Student: The target is a NIPSNAP domain-containing protein from Actinomycetota.

Target sequence: MKVTHTTQWQVKMGRQGDFLNVNRRAAEIHKRLGASEIKLLGALAGAPQSQWTYVMIFDDEAAFANAMVAMDTDQEWLALGAEFVVDPPAEATNSMLARDLLS

Starting nanobody sequence: QVQLVESGGGMVQPGGSLRLSCAASGFISDDGFMSWVRRAPGKGPEWVSTIFLIDGIKSYAESVEGRFTISRDNAKNTLYLQMNSLKPEDTALYYCAKPKDERPFGGRGYWGQGTQVTVSS

A model of the two together, with the target as the first chain:
Amino acid sequence: MKVTHTTQWQVKMGRQGDFLNVNRRAAEIHKRLGASEIKLLGALAGAPQSQWTYVMIFDDEAAFANAMVAMDTDQEWLALGAEFVVDPPAEATNSMLARDLLS
Amino acid sequence: QVQLVESGGGMVQPGGSLRLSCAASGFISDDGFMSWVRRAPGKGPEWVSTIFLIDGIKSYAESVEGRFTISRDNAKNTLYLQMNSLKPEDTALYYCAKPKDERPFGGRGYWGQGTQVTVSS
Repeated sequence: MKVTHTTQWQVKMGRQGDFLNVNRRAAEIHKRLGASEIKLLGALAGAPQSQWTYVMIFDDEAAFANAMVAMDTDQEWLALGAEFVVDPPAEATNSMLARDLLS
Repeated sequence: QVQLVESGGGMVQPGGSLRLSCAASGFISDDGFMSWVRRAPGKGPEWVSTIFLIDGIKSYAESVEGRFTISRDNAKNTLYLQMNSLKPEDTALYYCAKPKDERPFGGRGYWGQGTQVTVSS
């Protein structure tokens, strides 16, 4: 059964381009570490346009767990995180880990 | 502040068994997951096993499935790894971890200092 991790972000005014670039880099790293699919969603309705959702999809719980452990020691991921916290273009507001019940 | 301390390692012959413990101090939420990770000499970290805390679903690396069992005692705030049918290739420093699941950027999760397991004839 597939596993989905989502993070909701509040993007700072004028920083959308910076945050898009951050998520493109993050997606490449997460795919290398085992994510089967990555999506970055902007609201069309039901939430402000400043709210973006980053979605990671894994084939199963083992793939997800392996990736999370790998991220804690992956130098490329650690470097991106160190860069991000200096002047963050967005703030994480919520996260969720769920099973895809239709998978 | 969460602190994780592993114990129960030691030297054992091939085919033997060990039970590792990971005592957690401080608050650990009942969501997310906890994992065992190992580092063999000269190698990088290798994921071993994970337990998801809300429903107790367990996952194992293919190399240990059927031989190792992860479990948790919520009352004692302790994570276990029962290791049976040990092989020389299981020799490693074993860590327990609580990765951060609420923030995809910044900071590492919580890791212990590790406990050594040595399997040799």

Tutor: Every structure and binding effect here is inferred by computation rather than measured.

Student: Are the binder substitutions I to G at position 57, P to S at 104, R to M at 108 and G to S at 109 likely to make it stickier?

Tutor: No, predicted binding is about the same, so the start remains the running best. In a shifted pose, binder M108 lies against target M68 and V69, but positions 57 and 104 give up their packing against target R99 and W9. Gains and losses may cancel.

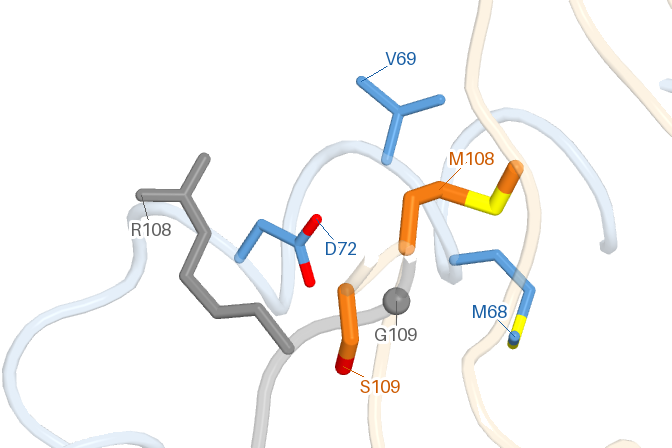
R to M at position 108 and G to S at 109 near target M68, V69 and D72, with old side chains gray, new ones orange and target residues blue. Each close-up shows one of several predicted models, with close polar atoms joined by dashes; some don't hold up in repeat predictions, and the text doesn't count them.

Student: Can P to S at position 104 alone out-bind the running best?

Tutor: Yes, it is predicted to, and it is kept. Proline rested on target W9, whereas serine has no steady partner, so the contacts don't explain the gain.

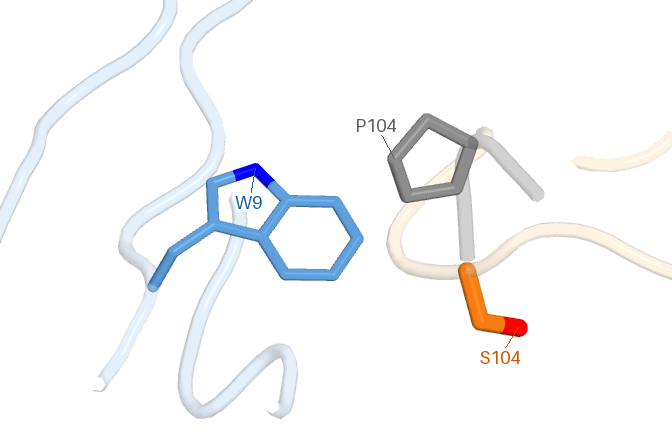
P to S at position 104 beside target W9.

Student: In the model, do F to L at position 33, T to F at 50, D to F at 55 and P to V at 99 tighten or loosen the complex?

Tutor: They loosen the modelled complex greatly, leaving no reliable pose. Binder F33 covered target F64 and M68, and binder D55 formed a salt bridge with target R99. Shrinking the first and removing the second's charge could both hurt.

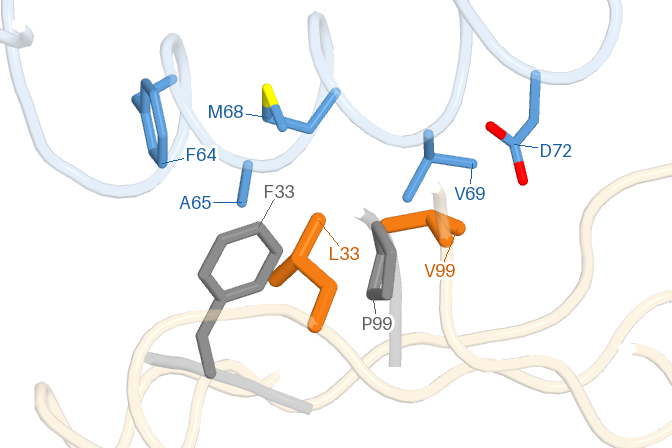
F to L at position 33 and P to V at 99 near target F64 and M68.

Student: Are S to R at position 35, R to Y at 103, F to E at 105 and R to S at 108 likely to make the binder stickier?

Tutor: No, it is predicted to be far less sticky, and its placement is uncertain. Binder F105 sat among target W9, V22, W77, L80 and F84. That oily patch probably disfavors a charge, though the other substitutions may contribute.

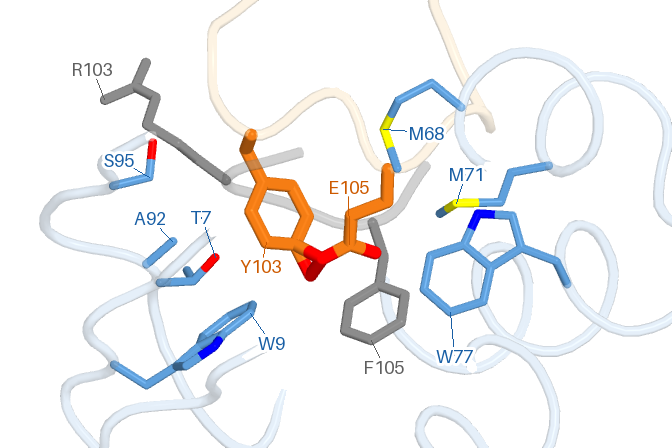
R to Y at position 103 and F to E at 105 near target T7, W9 and W77.

Student: Can a variant with F to L at position 52, S to Y at 104, F to M at 105 and R to H at 108 out-bind the running best?

Tutor: No, its predicted binding falls far short, with no trustworthy pose. The binder loses one ring against target E61 and F64 and another in the W9 patch, while position 104 gains bulk. No single cause can be separated out.

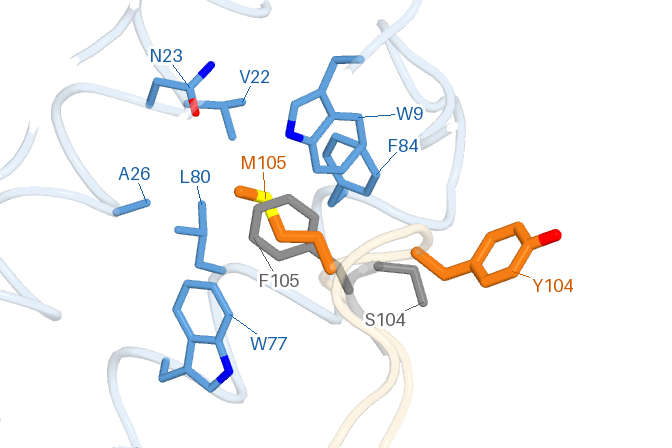
F to M at position 105 and S to Y at 104 near target W9, W77 and F84.

Student: Does R to L at position 103 tighten or loosen the modelled complex?

Tutor: Neither; it is about unchanged, and the running best stands. Arginine grazed target T7 and W9, while leucine settles against target Y54. Binder S59 loses its contact with target A62, perhaps offsetting that.

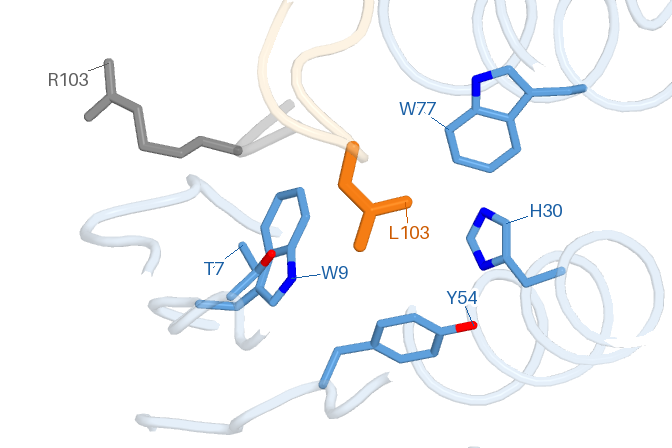
R to L at position 103 near target T7, W9 and Y54.

Student: Are S to F at position 29, K to T at 58, R to L at 103 and F to P at 105 likely to make the binder stickier?

Tutor: Yes, it is predicted to be stickier, and all four carry forward. Binder L103 now meets target H5 and M68, and the compact, nonpolar P105 retains target W9, W77, L80 and F84. Positions 29 and 58 have no steady contacts, so a reshaped CDR3 loop is a plausible explanation.

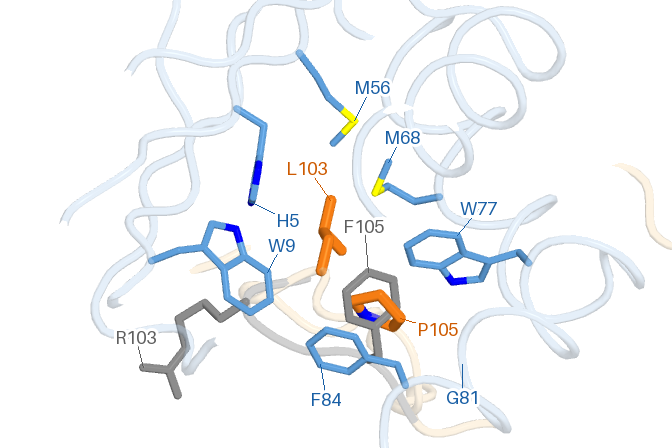
F to P at position 105 and R to L at 103 near target H5, W9, M68 and W77.

Student: Can F to W at position 33, D to W at 55, I to Q at 57 and G to H at 109 together out-bind the running best?

Tutor: No, they fall far short in the prediction. Binder F33 reached target F64, M68 and L97, but the larger tryptophan reaches only F64. Both contacts with target R99 vanish, including the salt bridge. Histidine's added hydrogen bond to target D72 apparently cannot compensate.

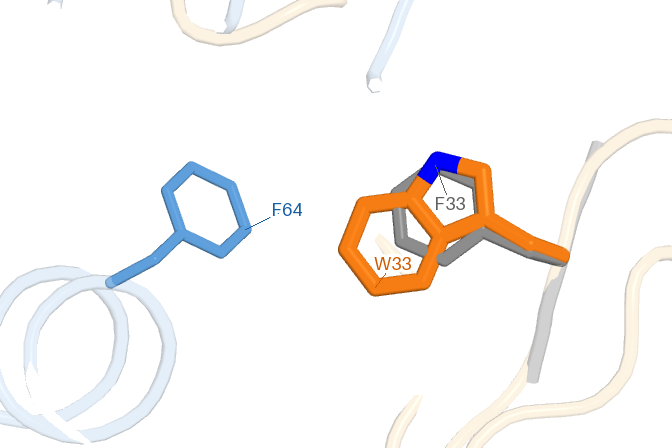
F to W at position 33 beside target F64.

Student: Do L to D at position 103 and G to Y at 109 tighten or loosen the complex?

Tutor: They loosen the modelled complex sharply, and no dependable pose emerges. Aspartate puts a charge where leucine lay against target H5 and M68, and tyrosine may crowd the backbone hydrogen bond to target D72.

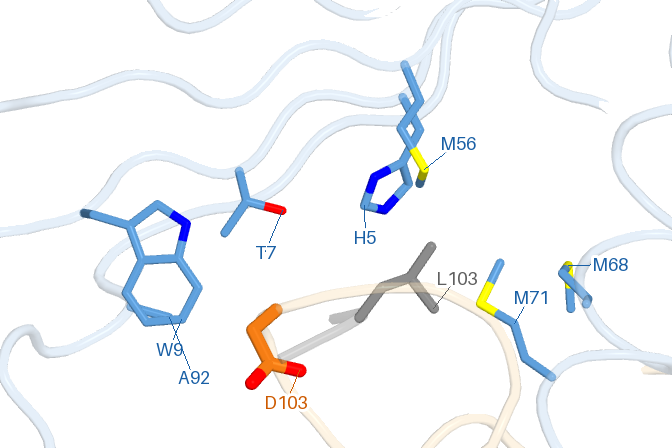
L to D at position 103 near target H5 and M68.

Student: Are I to G at position 57 and G to S at 109 likely to make the binder stickier?

Tutor: Yes, the prediction is stickier, and both join the running best. Glycine 109 bonded to target D72 through its backbone; serine offers that residue a hydroxyl. This may outweigh position 57's reduced contact with target R99, though neither substitution is tested alone.

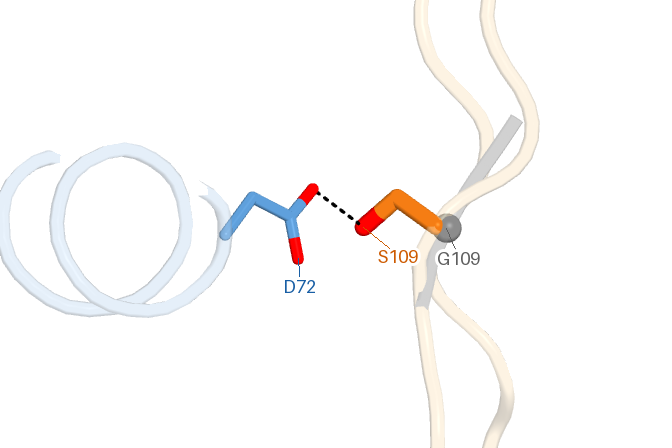
G to S at position 109 beside target D72.

Student: Can a variant with S to K at position 59, S to I at 104, R to M at 108 and S to Q at 109 out-bind the running best?

Tutor: No, it is predicted to fall far short. The binder shifts, bringing its M108 onto target M68 and V69 while its L103 leaves target H5, F64 and M68. Position 109 holds target D72 only through the backbone.

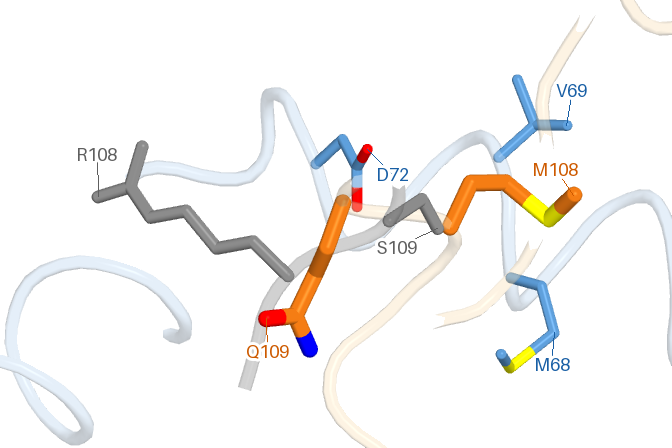
R to M at position 108 and S to Q at 109 near target M68, V69 and D72.

Student: Do G to Q at position 57 and T to Y at 58 tighten or loosen the complex?

Tutor: They loosen it greatly in the model. Glutamine lies against target R99, which glycine only brushed, and position 58 still just grazes target E61. These contacts don't account for the loss.

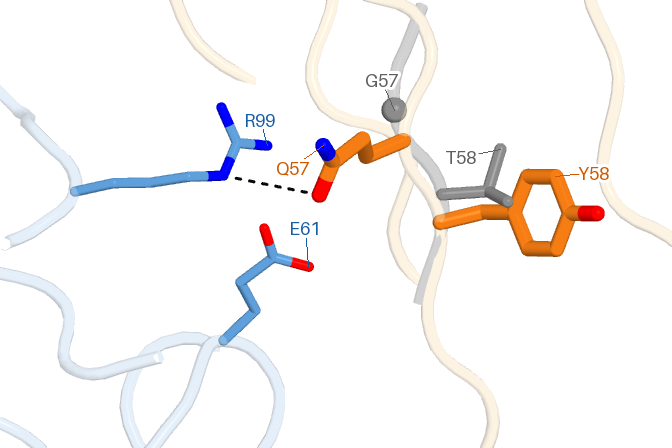
G to Q at position 57 and T to Y at 58 near target E61 and R99.

Student: Are F to L at position 52 and G to Q at 106 likely to make the binder stickier?

Tutor: No, it is expected to be far less sticky, with no convincing placement. Binder F52 leaned on target E61 and L97, and binder G106 skimmed target G81 and V85. Leucine may cover too little, or glutamine may lack room.

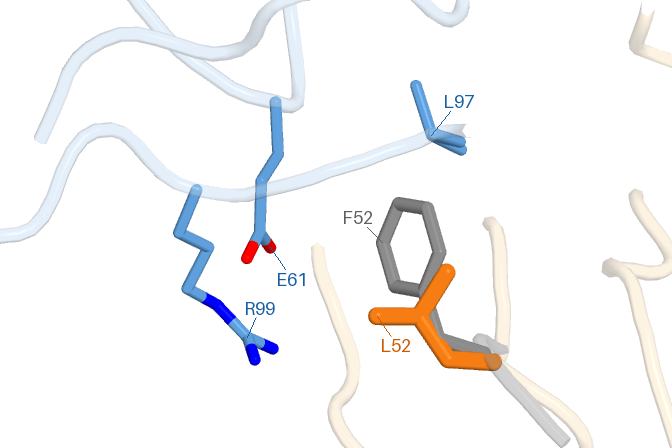
F to L at position 52 near target E61, L97 and R99, laid onto the earlier pose.

Student: Can I to T at position 28, S to T at 59, K to R at 100 and R to M at 108 together out-bind the running best?

Tutor: Yes, they are predicted to, and all are kept. Binder T59, with its extra methyl, nestles against target E61 and A62, which serine barely reached. Binder M108 rests on target D72, which arginine only grazed. Positions 28 and 100 lack steady contacts, so closer packing at the other two may be responsible.

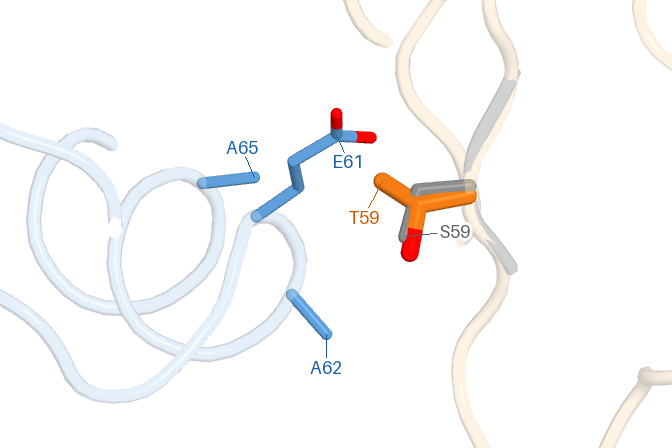
S to T at position 59 near target E61, A62 and A65.

Student: Do T to A at position 59 and P to E at 105 tighten or loosen the complex?

Tutor: They loosen the modelled complex. Alanine keeps target E61 and A62, but glutamate all but abandons the hydrophobic patch proline occupied, just brushing target W77. The pose shifts, and binder D101 loses its backbone hydrogen bonds to target H5 and S95.

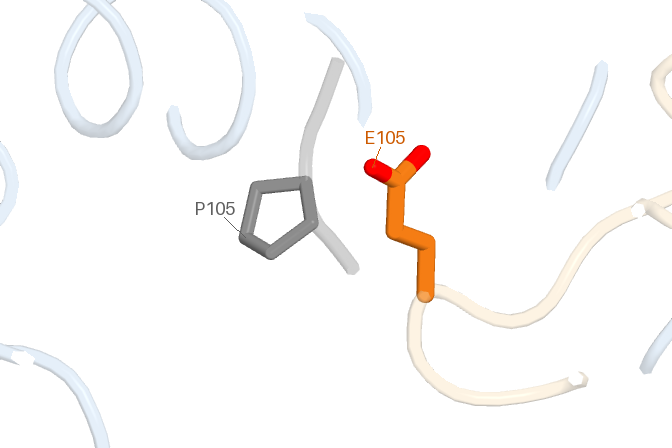
P to E at position 105, with no target residue close enough to draw.

Student: Are G to I at position 57 and P to F at 105 likely to make the binder stickier?

Tutor: No, it is predicted to be less sticky. Isoleucine regains target R99, and phenylalanine meets target W9, W77 and F84 but misses L80. Again the binder moves and its D101 loses those hydrogen bonds, suggesting that the original pair suits this background less well.

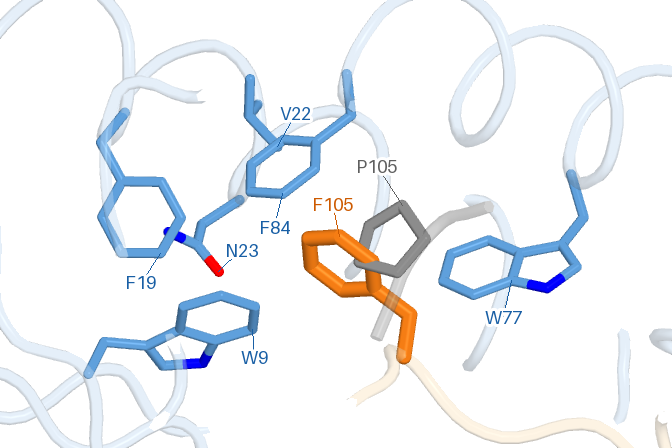
P to F at position 105 near target W9, W77 and F84.

Student: Can S to A at position 104 out-bind the running best?

Tutor: No, it roughly ties in the prediction, so serine stays. Both touch target W9, suggesting the hydroxyl is dispensable.

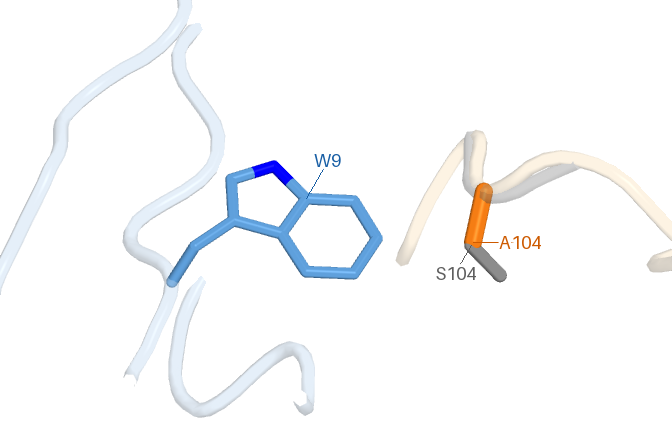
S to A at position 104 beside target W9.

Student: Which design is best overall?

Tutor: The one carrying T28, F29, G57, T58, T59, R100, L103, S104, P105, M108 and S109. It is predicted to bind far better than the start, with a confidently modelled interface.

Its sequence: QVQLVESGGGMVQPGGSLRLSCAASGFTFDDGFMSWVRRAPGKGPEWVSTIFLIDGGTTYAESVEGRFTISRDNAKNTLYLQMNSLKPEDTALYYCAKPRDELSPGGMSYWGQGTQVTVSS

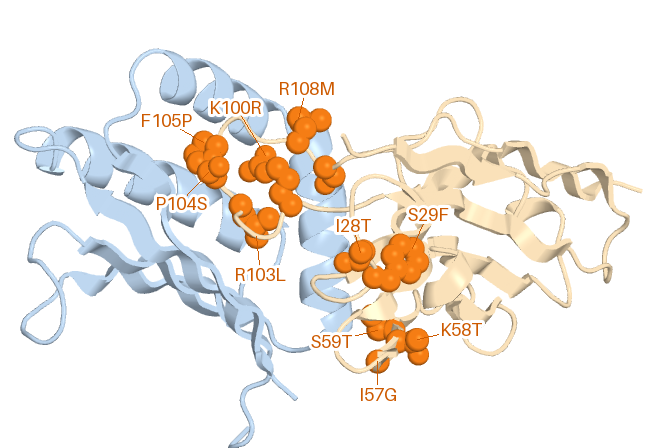
The final complex, with the target pale blue, the binder pale orange and side chains that differ from the start as orange spheres.

Student: What does this target want from a binder?

Tutor: The predictions favor a broad nonpolar face. Binder aromatics F33, W47 and F52 cover the target helix from E61 to V69, along with nearby L97. In CDR3, leucine at 103 meets target H5 and M68, a small serine or alanine suits 104, and proline at 105 sits against target W9, W77, L80 and F84.

They also favor polar anchors: binder D55 paired with target R99, the binder's D101 backbone bonded to target H5 and S95, and binder S109 and W111 bonded to target D72. Binder G57, T59 and M108 belong to favored combinations, but only serine at 104 shows a gain on its own.

The predictions argue against acidic residues at binder positions 103 and 105, bulky ones at 109, glutamine at 57, and replacing F33, F52 or D55. Each of those warnings rests on variants with several substitutions.